The target is a bacterial KTSC domain-containing protein: MRNDSPIQPYLNLNGDSGVRGYAIGPQAIAVEFADGSVYLYTADSAGAEAIARMHELAREGRGLNTYINRYVRDAYAERLR

The starting antibody Fv, with heavy (HC) and light (LC) chains each numbered sequentially: VH: QVQLQESGPGLVKPSETLSLTCTVSGFSLKTLGVHWVRQAPGKGLEWLGVINSKGRSAYNTPFTSRLTISVDTSKNQFSLKLSSVTAADTAVYYCARLPSERGDHWGQGTLVTVSS VL: EIVLTQSPDFQSVTPKEKVTITCRASQSILSFIHWYQQKPDQSPKLLIKHDTILDSGIPSRFSGSGSGTDFTLTINSLEAEDAATYYCQQDSRLPYTFGQGTKLEIK

Co-folded model of the target and the binder:
Amino acid sequence: MRNDSPIQPYLNLNGDSGVRGYAIGPQAIAVEFADGSVYLYTADSAGAEAIARMHELAREGRGLNTYINRYVRDAYAERLR
Amino acid sequence: QVQLQESGPGLVKPSETLSLTCTVSGFSLKTLGVHWVRQAPGKGLEWLGVINSKGRSAYNTPFTSRLTISVDTSKNQFSLKLSSVTAADTAVYYCARLPSERGDHWGQGTLVTVSS
Amino acid sequence: EIVLTQSPDFQSVTPKEKVTITCRASQSILSFIHWYQQKPDQSPKLLIKHDTILDSGIPSRFSGSGSGTDFTLTINSLEAEDAATYYCQQDSRLPYTFGQGTKLEIK
């Protein structure tokens, strides 16, 4: 499903993340990376468990880039930007 | 290279407030997260909390009522205040960068003794 | 809160031998686990990050393995300088937690 929520800043609690922002939607998350690219991840593309975990990490502002790189990789539904 | 150095009084009286400063140098990051970790003599490591240079923080649950972590970005300083201390708060206190996407950097630690 | 339980608490070891230290998490932490070495009167020092990734400058005799809840730090051929206390640490969930530590001494 599409995620139309505005991108909000990723808090980057540790200060070294390659994630810049995110937008949480139903069964989905759009992630903005430091190079300006934005990828949409959905339950259909990455699995419902991964989306739920990404929501938690995004809200806490930590560990999201590491989780994507190790467990989600290129399982995005669409590149938005 | 990132360097961290703790400073503050080595002796604090019971019921008073323990105050420490962590001075960070060699950083160029827009956001810098600094963790506080302590170690009672002969014991293991205990995570206290973290704050970044934008003021976002998280605390270990037992400390939420007594612990304040703050940052002064104009001085590249991170501060820790622990109120109402007892002998159980005697420990070496570290400020540190912990791994996320990069490695770690620790200060040398400073022993704080809570005694009359 | 995620509890990390290390085994053993203490081990007296002979140089050149293989040493294994385990860390068990009370719930899954995926690969959000790090291993530290701490020598007497020194700050902790990172050895292994994210389960298996050797930190820069750490000798290759150190390795990490495991997944989910059961993790292992291995020292393949122990050297005298490896006498220290070893800690596992998780950052899968807040609050961050450390294992209770494993002290290695040279026999």

Every structure and binding outcome here comes from prediction, not measurement.

Suppose we swap in HC K30S, replacing a CDR-H1 lysine that has no steady hold on the target. Would that be an upgrade? No, the prediction is more of a wash. Serine finds no lasting partner either, which probably explains it, and the starting design remains the current lead.

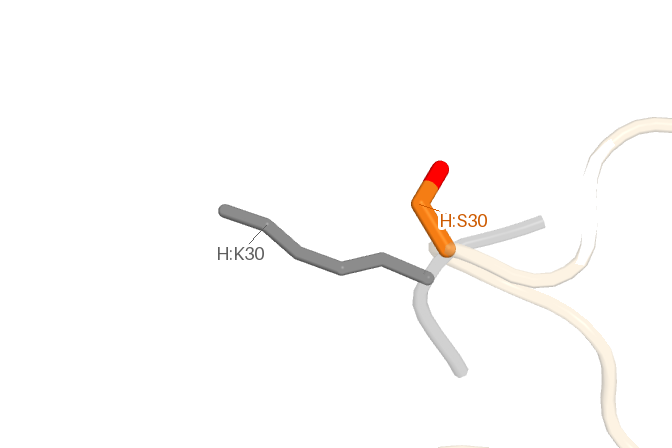
HC K30S, with the old side chain gray and the new one orange; target residues, blue in close-ups, are too distant to be drawn here. Only one of the repeated predictions is pictured each time, with dashes for its possible hydrogen bonds; the text follows the consensus of the predictions, so the two can differ.

HC Glu101 in CDR-H3 hydrogen-bonds to target Asp16, Ser17, Asn65 and the Gly18 backbone. Is the antibody a worse binder after HC E101F? Yes, it is predicted to bind far worse. No reliable pose emerges, plausibly because a phenyl ring cannot replace a carboxylate in this polar network.

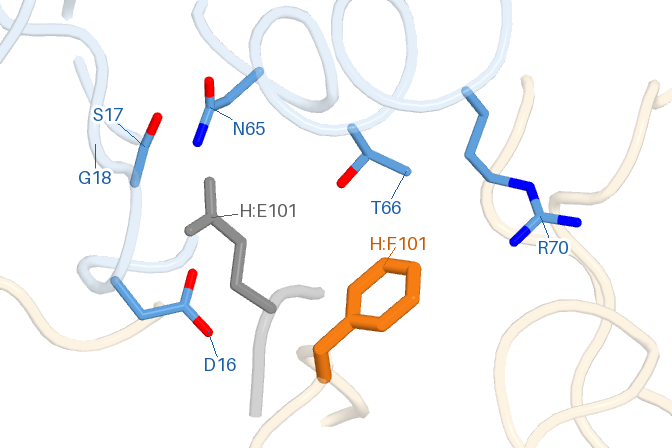
HC E101F laid onto the earlier pose, near target Asp16, Ser17, Gly18 and Asn65.

HC Arg56 in CDR-H2 rests against target Leu11, while LC Ser31 in CDR-L1 hydrogen-bonds to target Arg70 and Tyr71. Would binding be better or worse after HC R56N + LC S31D? Better, as modelled, and both edits enter the current lead. HC Asn56 adds a hydrogen bond to the Leu11 backbone, and LC Asp31 forms a salt bridge with Arg70 while holding Tyr71. Elsewhere, CDR-L3 gains hydrogen bonds and CDR-H3 loses some. The charge pairing looks helpful, but either edit could be responsible.

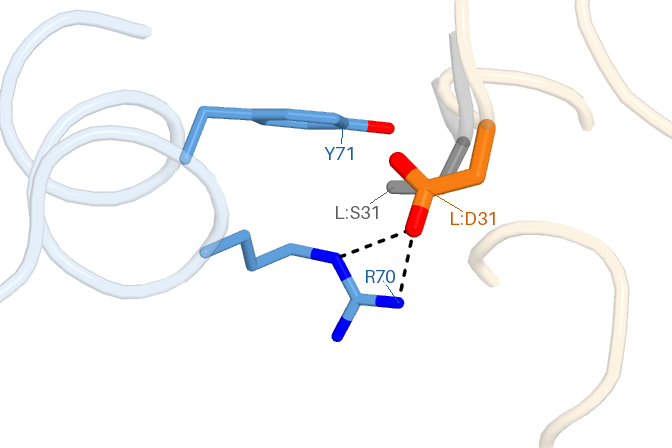
LC S31D beside target Arg70 and Tyr71.

LC Ser28 in CDR-L1 has no regular partner, whereas LC Ser92 in CDR-L3 hydrogen-bonds to target Arg53 through backbone and side chain. Should LC S28Y + LC S92V count as a gain-of-binding variant? No, it loses a great deal of predicted binding. There is no trustworthy pose to inspect. Branched valine might disturb the loop's backbone, though the tyrosine cannot be cleared of blame.

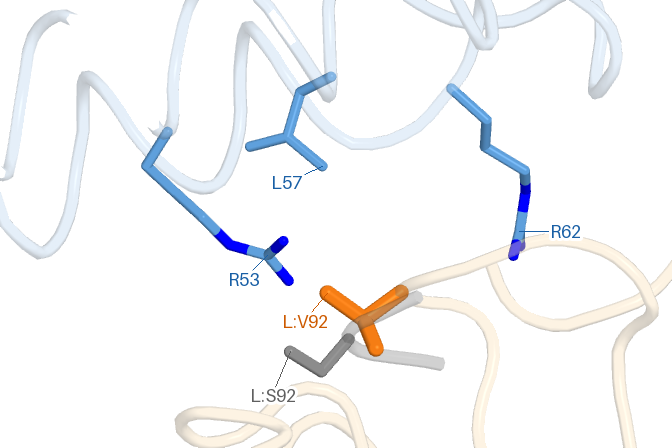
LC S92V with target Arg53, Leu57 and Arg62.

LC Ile53 in CDR-L2 only grazes target Arg70. Can you say whether the antibody attaches better after LC I53E? Yes, it is expected to attach better, and the edit is kept. Glutamate makes a salt bridge with Arg70, and LC His50 now settles against target Thr66 and Arg70. An acid seems to suit this positive neighbour better than a hydrocarbon does.

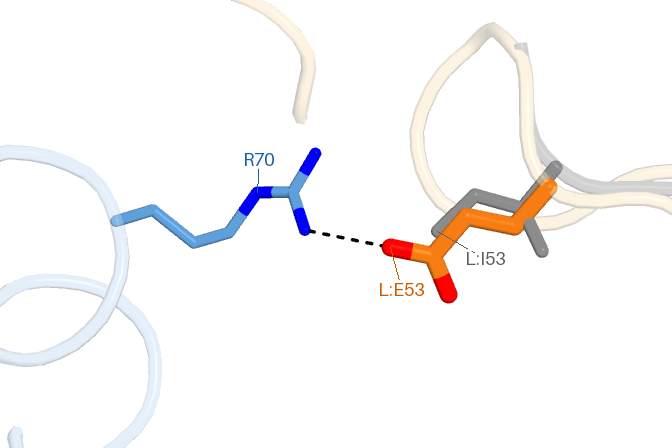
LC I53E beside target Arg70.

Suppose we try HC K30S + HC A58F, where the lysine still lacks a steady contact and the CDR-H2 alanine just brushes target Leu13. Is that an upgrade? Yes, a predicted upgrade, and both edits join the current lead. HC Ser30 only skims target Gly15, and HC Phe58 only skims Leu13, while HC Thr31 and Arg97 lose contacts, so the contacts do not explain the gain. Since K30S alone was neutral, phenylalanine is the likelier contributor, though that test used an earlier background.

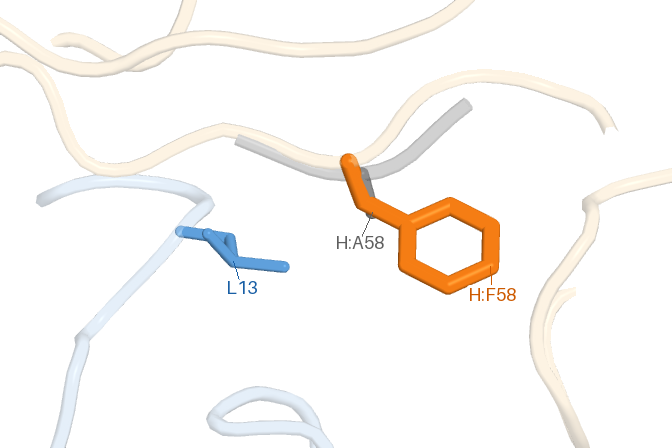
HC A58F beside target Leu13.

In CDR-H2, HC Asn56 leans on target Leu11 and HC Ser57 lightly touches target Leu13. Does HC N56W + HC S57W make a worse binder than the current lead? Yes, a far worse one by prediction. The antibody can no longer be placed with confidence, perhaps because adjacent tryptophans are too bulky beside this target loop.

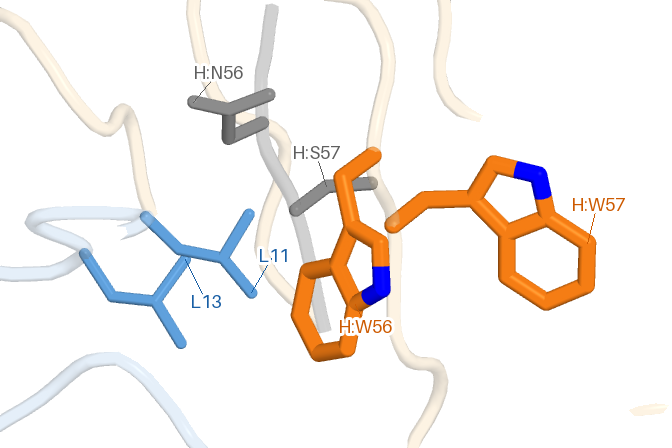
HC N56W + HC S57W with target Leu11 and Leu13.

LC Arg93 in CDR-L3 forms a salt bridge with target Glu56 and lies against target Arg53 despite their like charges. Would the antibody bind better or worse after LC R93S? Much worse, the prediction says. Serine hardly reaches target Arg53 and Arg62, and the bridge is gone. Giving up the long side chain's contacts, with nothing nearby to compensate, apparently costs more than relieving the repulsion saves.

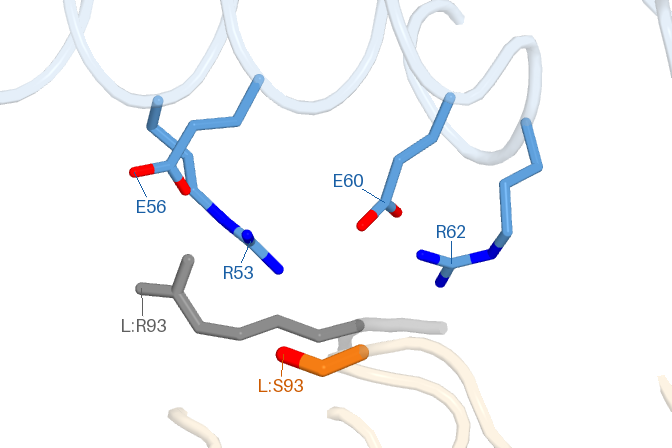
LC R93S with target Arg53, Glu56, Glu60 and Arg62.

LC Phe32 in CDR-L1 sits against Tyr67 on a target helix. Is LC F32Y a gain-of-binding variant? No, computed binding falls sharply. The ring still meets Tyr67, while LC Leu94 loses its backbone bond to target Glu60 and HC Arg97 gains polar contacts. These shifts do not clearly explain the drop; perhaps the added hydroxyl is costly to bury.

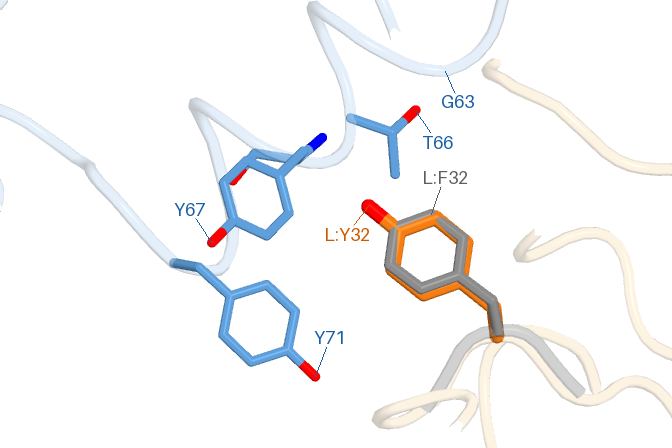
LC F32Y with target Gly63, Thr66, Tyr67 and Tyr71.

Now take that same phenylalanine on target Tyr67, along with HC Leu32 in CDR-H1, which grazes target Asn14 and Gly15. Would you say the antibody attaches better after HC L32F + LC F32R? No, it is predicted to attach far less well. No dependable pose results. A charge in an aromatic packing site is a plausible cause, but the edits cannot be separated.

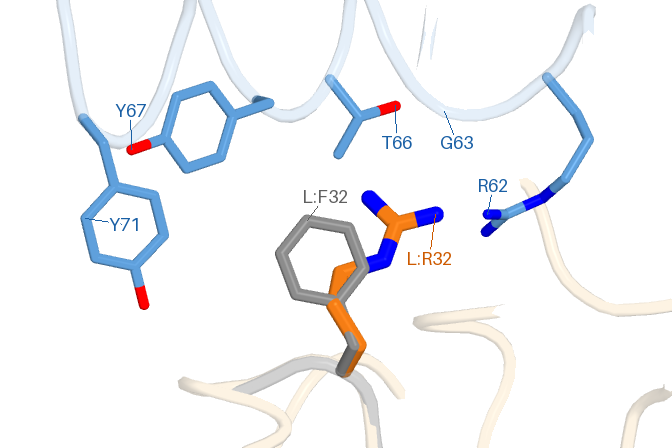
LC F32R laid onto the earlier pose, near target Arg62, Thr66, Tyr67 and Tyr71.

LC Leu30 presses on target Tyr67 and Tyr71, and LC Leu94 lies against target Glu60 and Arg62, its backbone bonding to Glu60. Suppose we put in LC L30V + LC L94R. An upgrade? No, a large predicted downgrade. LC Arg94 gains a salt bridge with Glu60, but LC Val30 leaves the tyrosines for target Arg53, and HC Gly33 and Asn52 lose hydrogen bonds to target Asn14 and Asn12. The new bridge seemingly cannot pay for the wider disruption.

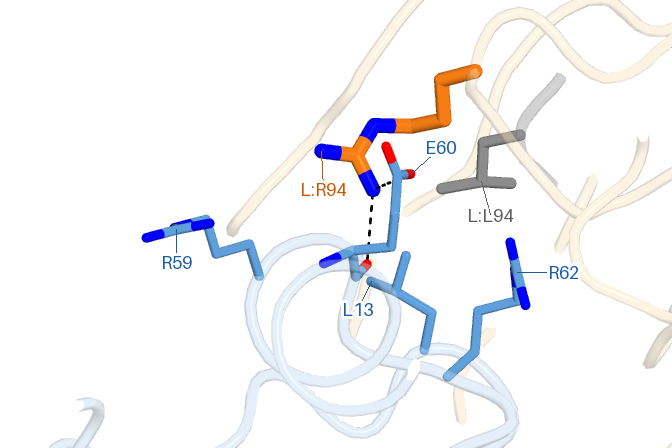
LC L94R with target Leu13, Arg59, Glu60 and Arg62.

LC Tyr96 in CDR-L3 hydrogen-bonds to target Asn14 and rests on target Arg62, while LC Arg93 engages target Arg53 and Glu56. Is binding worse after LC R93S + LC Y96E? Yes, far worse as modelled. Both new residues make only glancing contact, and the glutamate forms no salt bridge with Arg62. R93S was already damaging alone, so the share owed to Y96E is unclear.

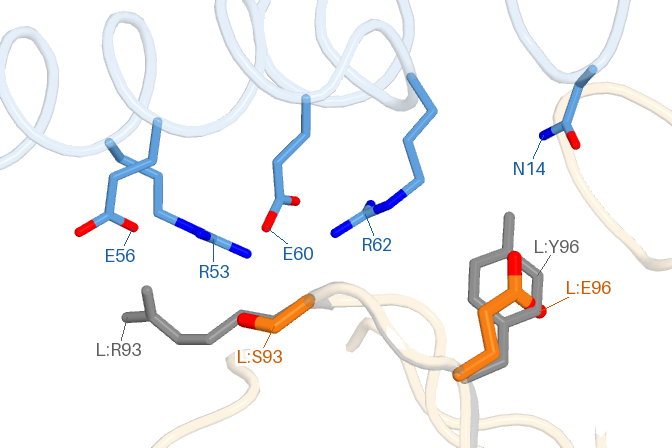
LC R93S + LC Y96E with target Asn14, Arg53, Glu56, Glu60 and Arg62.

HC Leu32 skims target Asn14 and Gly15, and HC Arg102 in CDR-H3 bonds through its backbone to target Asp16. Better or worse after HC L32W + HC R102S? Predicted binding is much worse. Yet tryptophan touches just as lightly, and serine keeps the backbone bond and adds a side-chain bond to Asp16. The contacts leave this unexplained, although either edit might unsettle the antibody's own loops.

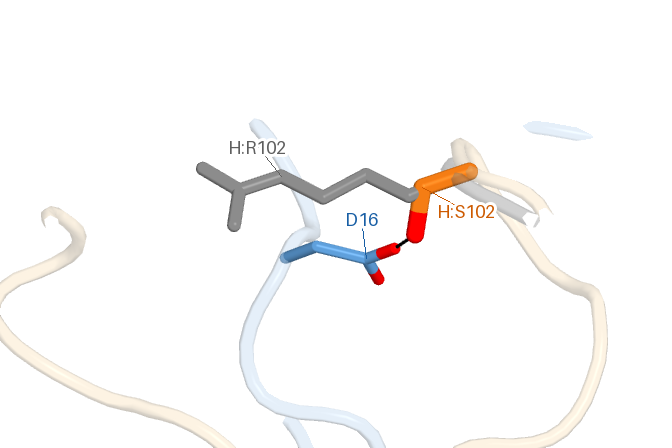
HC R102S beside target Asp16.

LC Ser92 hydrogen-bonds to target Arg53 and Arg62, next to LC Arg93 and its bridge to target Glu56. Should LC S92Y + LC R93S be considered a gain-of-binding variant? No, predicted binding is neutral, and the current lead stays. LC Tyr92 keeps the backbone bonds and lies against Arg53, while LC Ser93 scarcely touches the target. Because R93S alone was so costly, tyrosine appears to compensate, perhaps by restoring packing against Arg53.

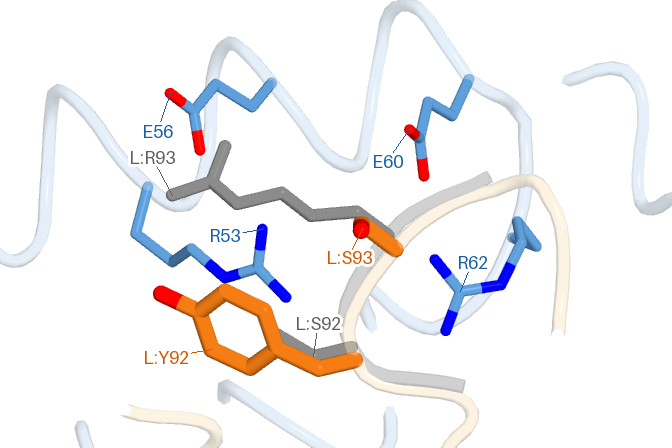
LC S92Y + LC R93S with target Arg53, Glu56, Glu60 and Arg62.

LC Asp31 pairs with target Arg70 and hydrogen-bonds to target Tyr71, while the backbone of LC Asp91 in CDR-L3 bonds to target Arg62. Can you tell whether LC D31Y + LC D91E attaches better? No, it is expected to attach much less well. LC Glu91 keeps the backbone bond, but LC Tyr31 gives up the polar links and simply rests on target Tyr67 and Tyr71. HC Glu101 also lets go of target Asp16. The lost salt bridge is a likely contributor, though neither edit is tested alone.

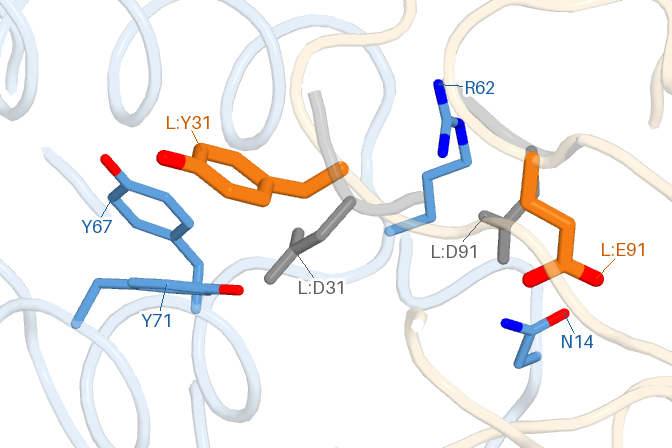
LC D31Y + LC D91E, with the old binder laid onto the new pose, near target Asn14, Arg62, Tyr67 and Tyr71.

The best design overall carries HC K30S + HC R56N + HC A58F + LC S31D + LC I53E, and is predicted to bind far better than the start, with a confidently modelled interface: VH: QVQLQESGPGLVKPSETLSLTCTVSGFSLSTLGVHWVRQAPGKGLEWLGVINSKGNSFYNTPFTSRLTISVDTSKNQFSLKLSSVTAADTAVYYCARLPSERGDHWGQGTLVTVSS VL: EIVLTQSPDFQSVTPKEKVTITCRASQSILDFIHWYQQKPDQSPKLLIKHDTELDSGIPSRFSGSGSGTDFTLTINSLEAEDAATYYCQQDSRLPYTFGQGTKLEIK

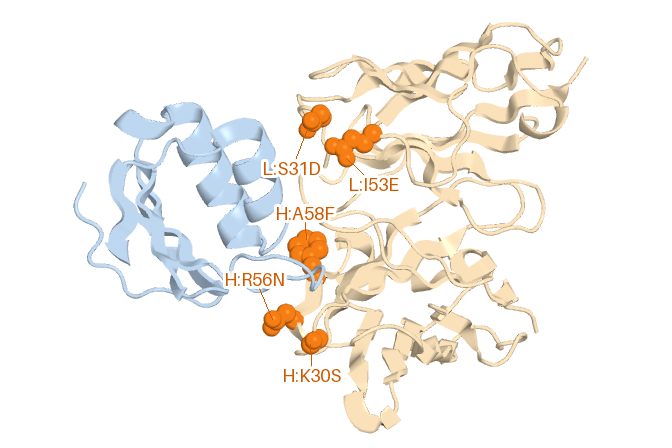
The whole final complex, with the target pale blue, the binder pale orange and side chains that differ from the start as orange spheres.

So what does this target want from a binder? Along its loop from Leu11 to Asp16, the predictions favor hydrogen bonding, supplied by HC Gly33, His35, Asn52, Ser100, Glu101 and the Arg102 backbone, with asparagine at HC 56 and phenylalanine at HC 58 alongside. On the helical side, they favor acids at LC 31 and 53 facing target Arg70, and nonpolar LC Leu30 and Phe32 against the target's tyrosines. In CDR-L3, they favor backbone bonds to target Arg62, LC Leu94 and Tyr96 lying against it, and a large side chain reaching target Arg53, either arginine at LC 93 or tyrosine at LC 92.

They disfavor phenylalanine at HC 101, even an added hydroxyl at LC 32, and shortening LC 93 without compensation. Paired edits also caution, less specifically, against aromatic bulk at HC 32, tryptophans at HC 56 and 57, valine at LC 92, and trading established packing for a new salt bridge.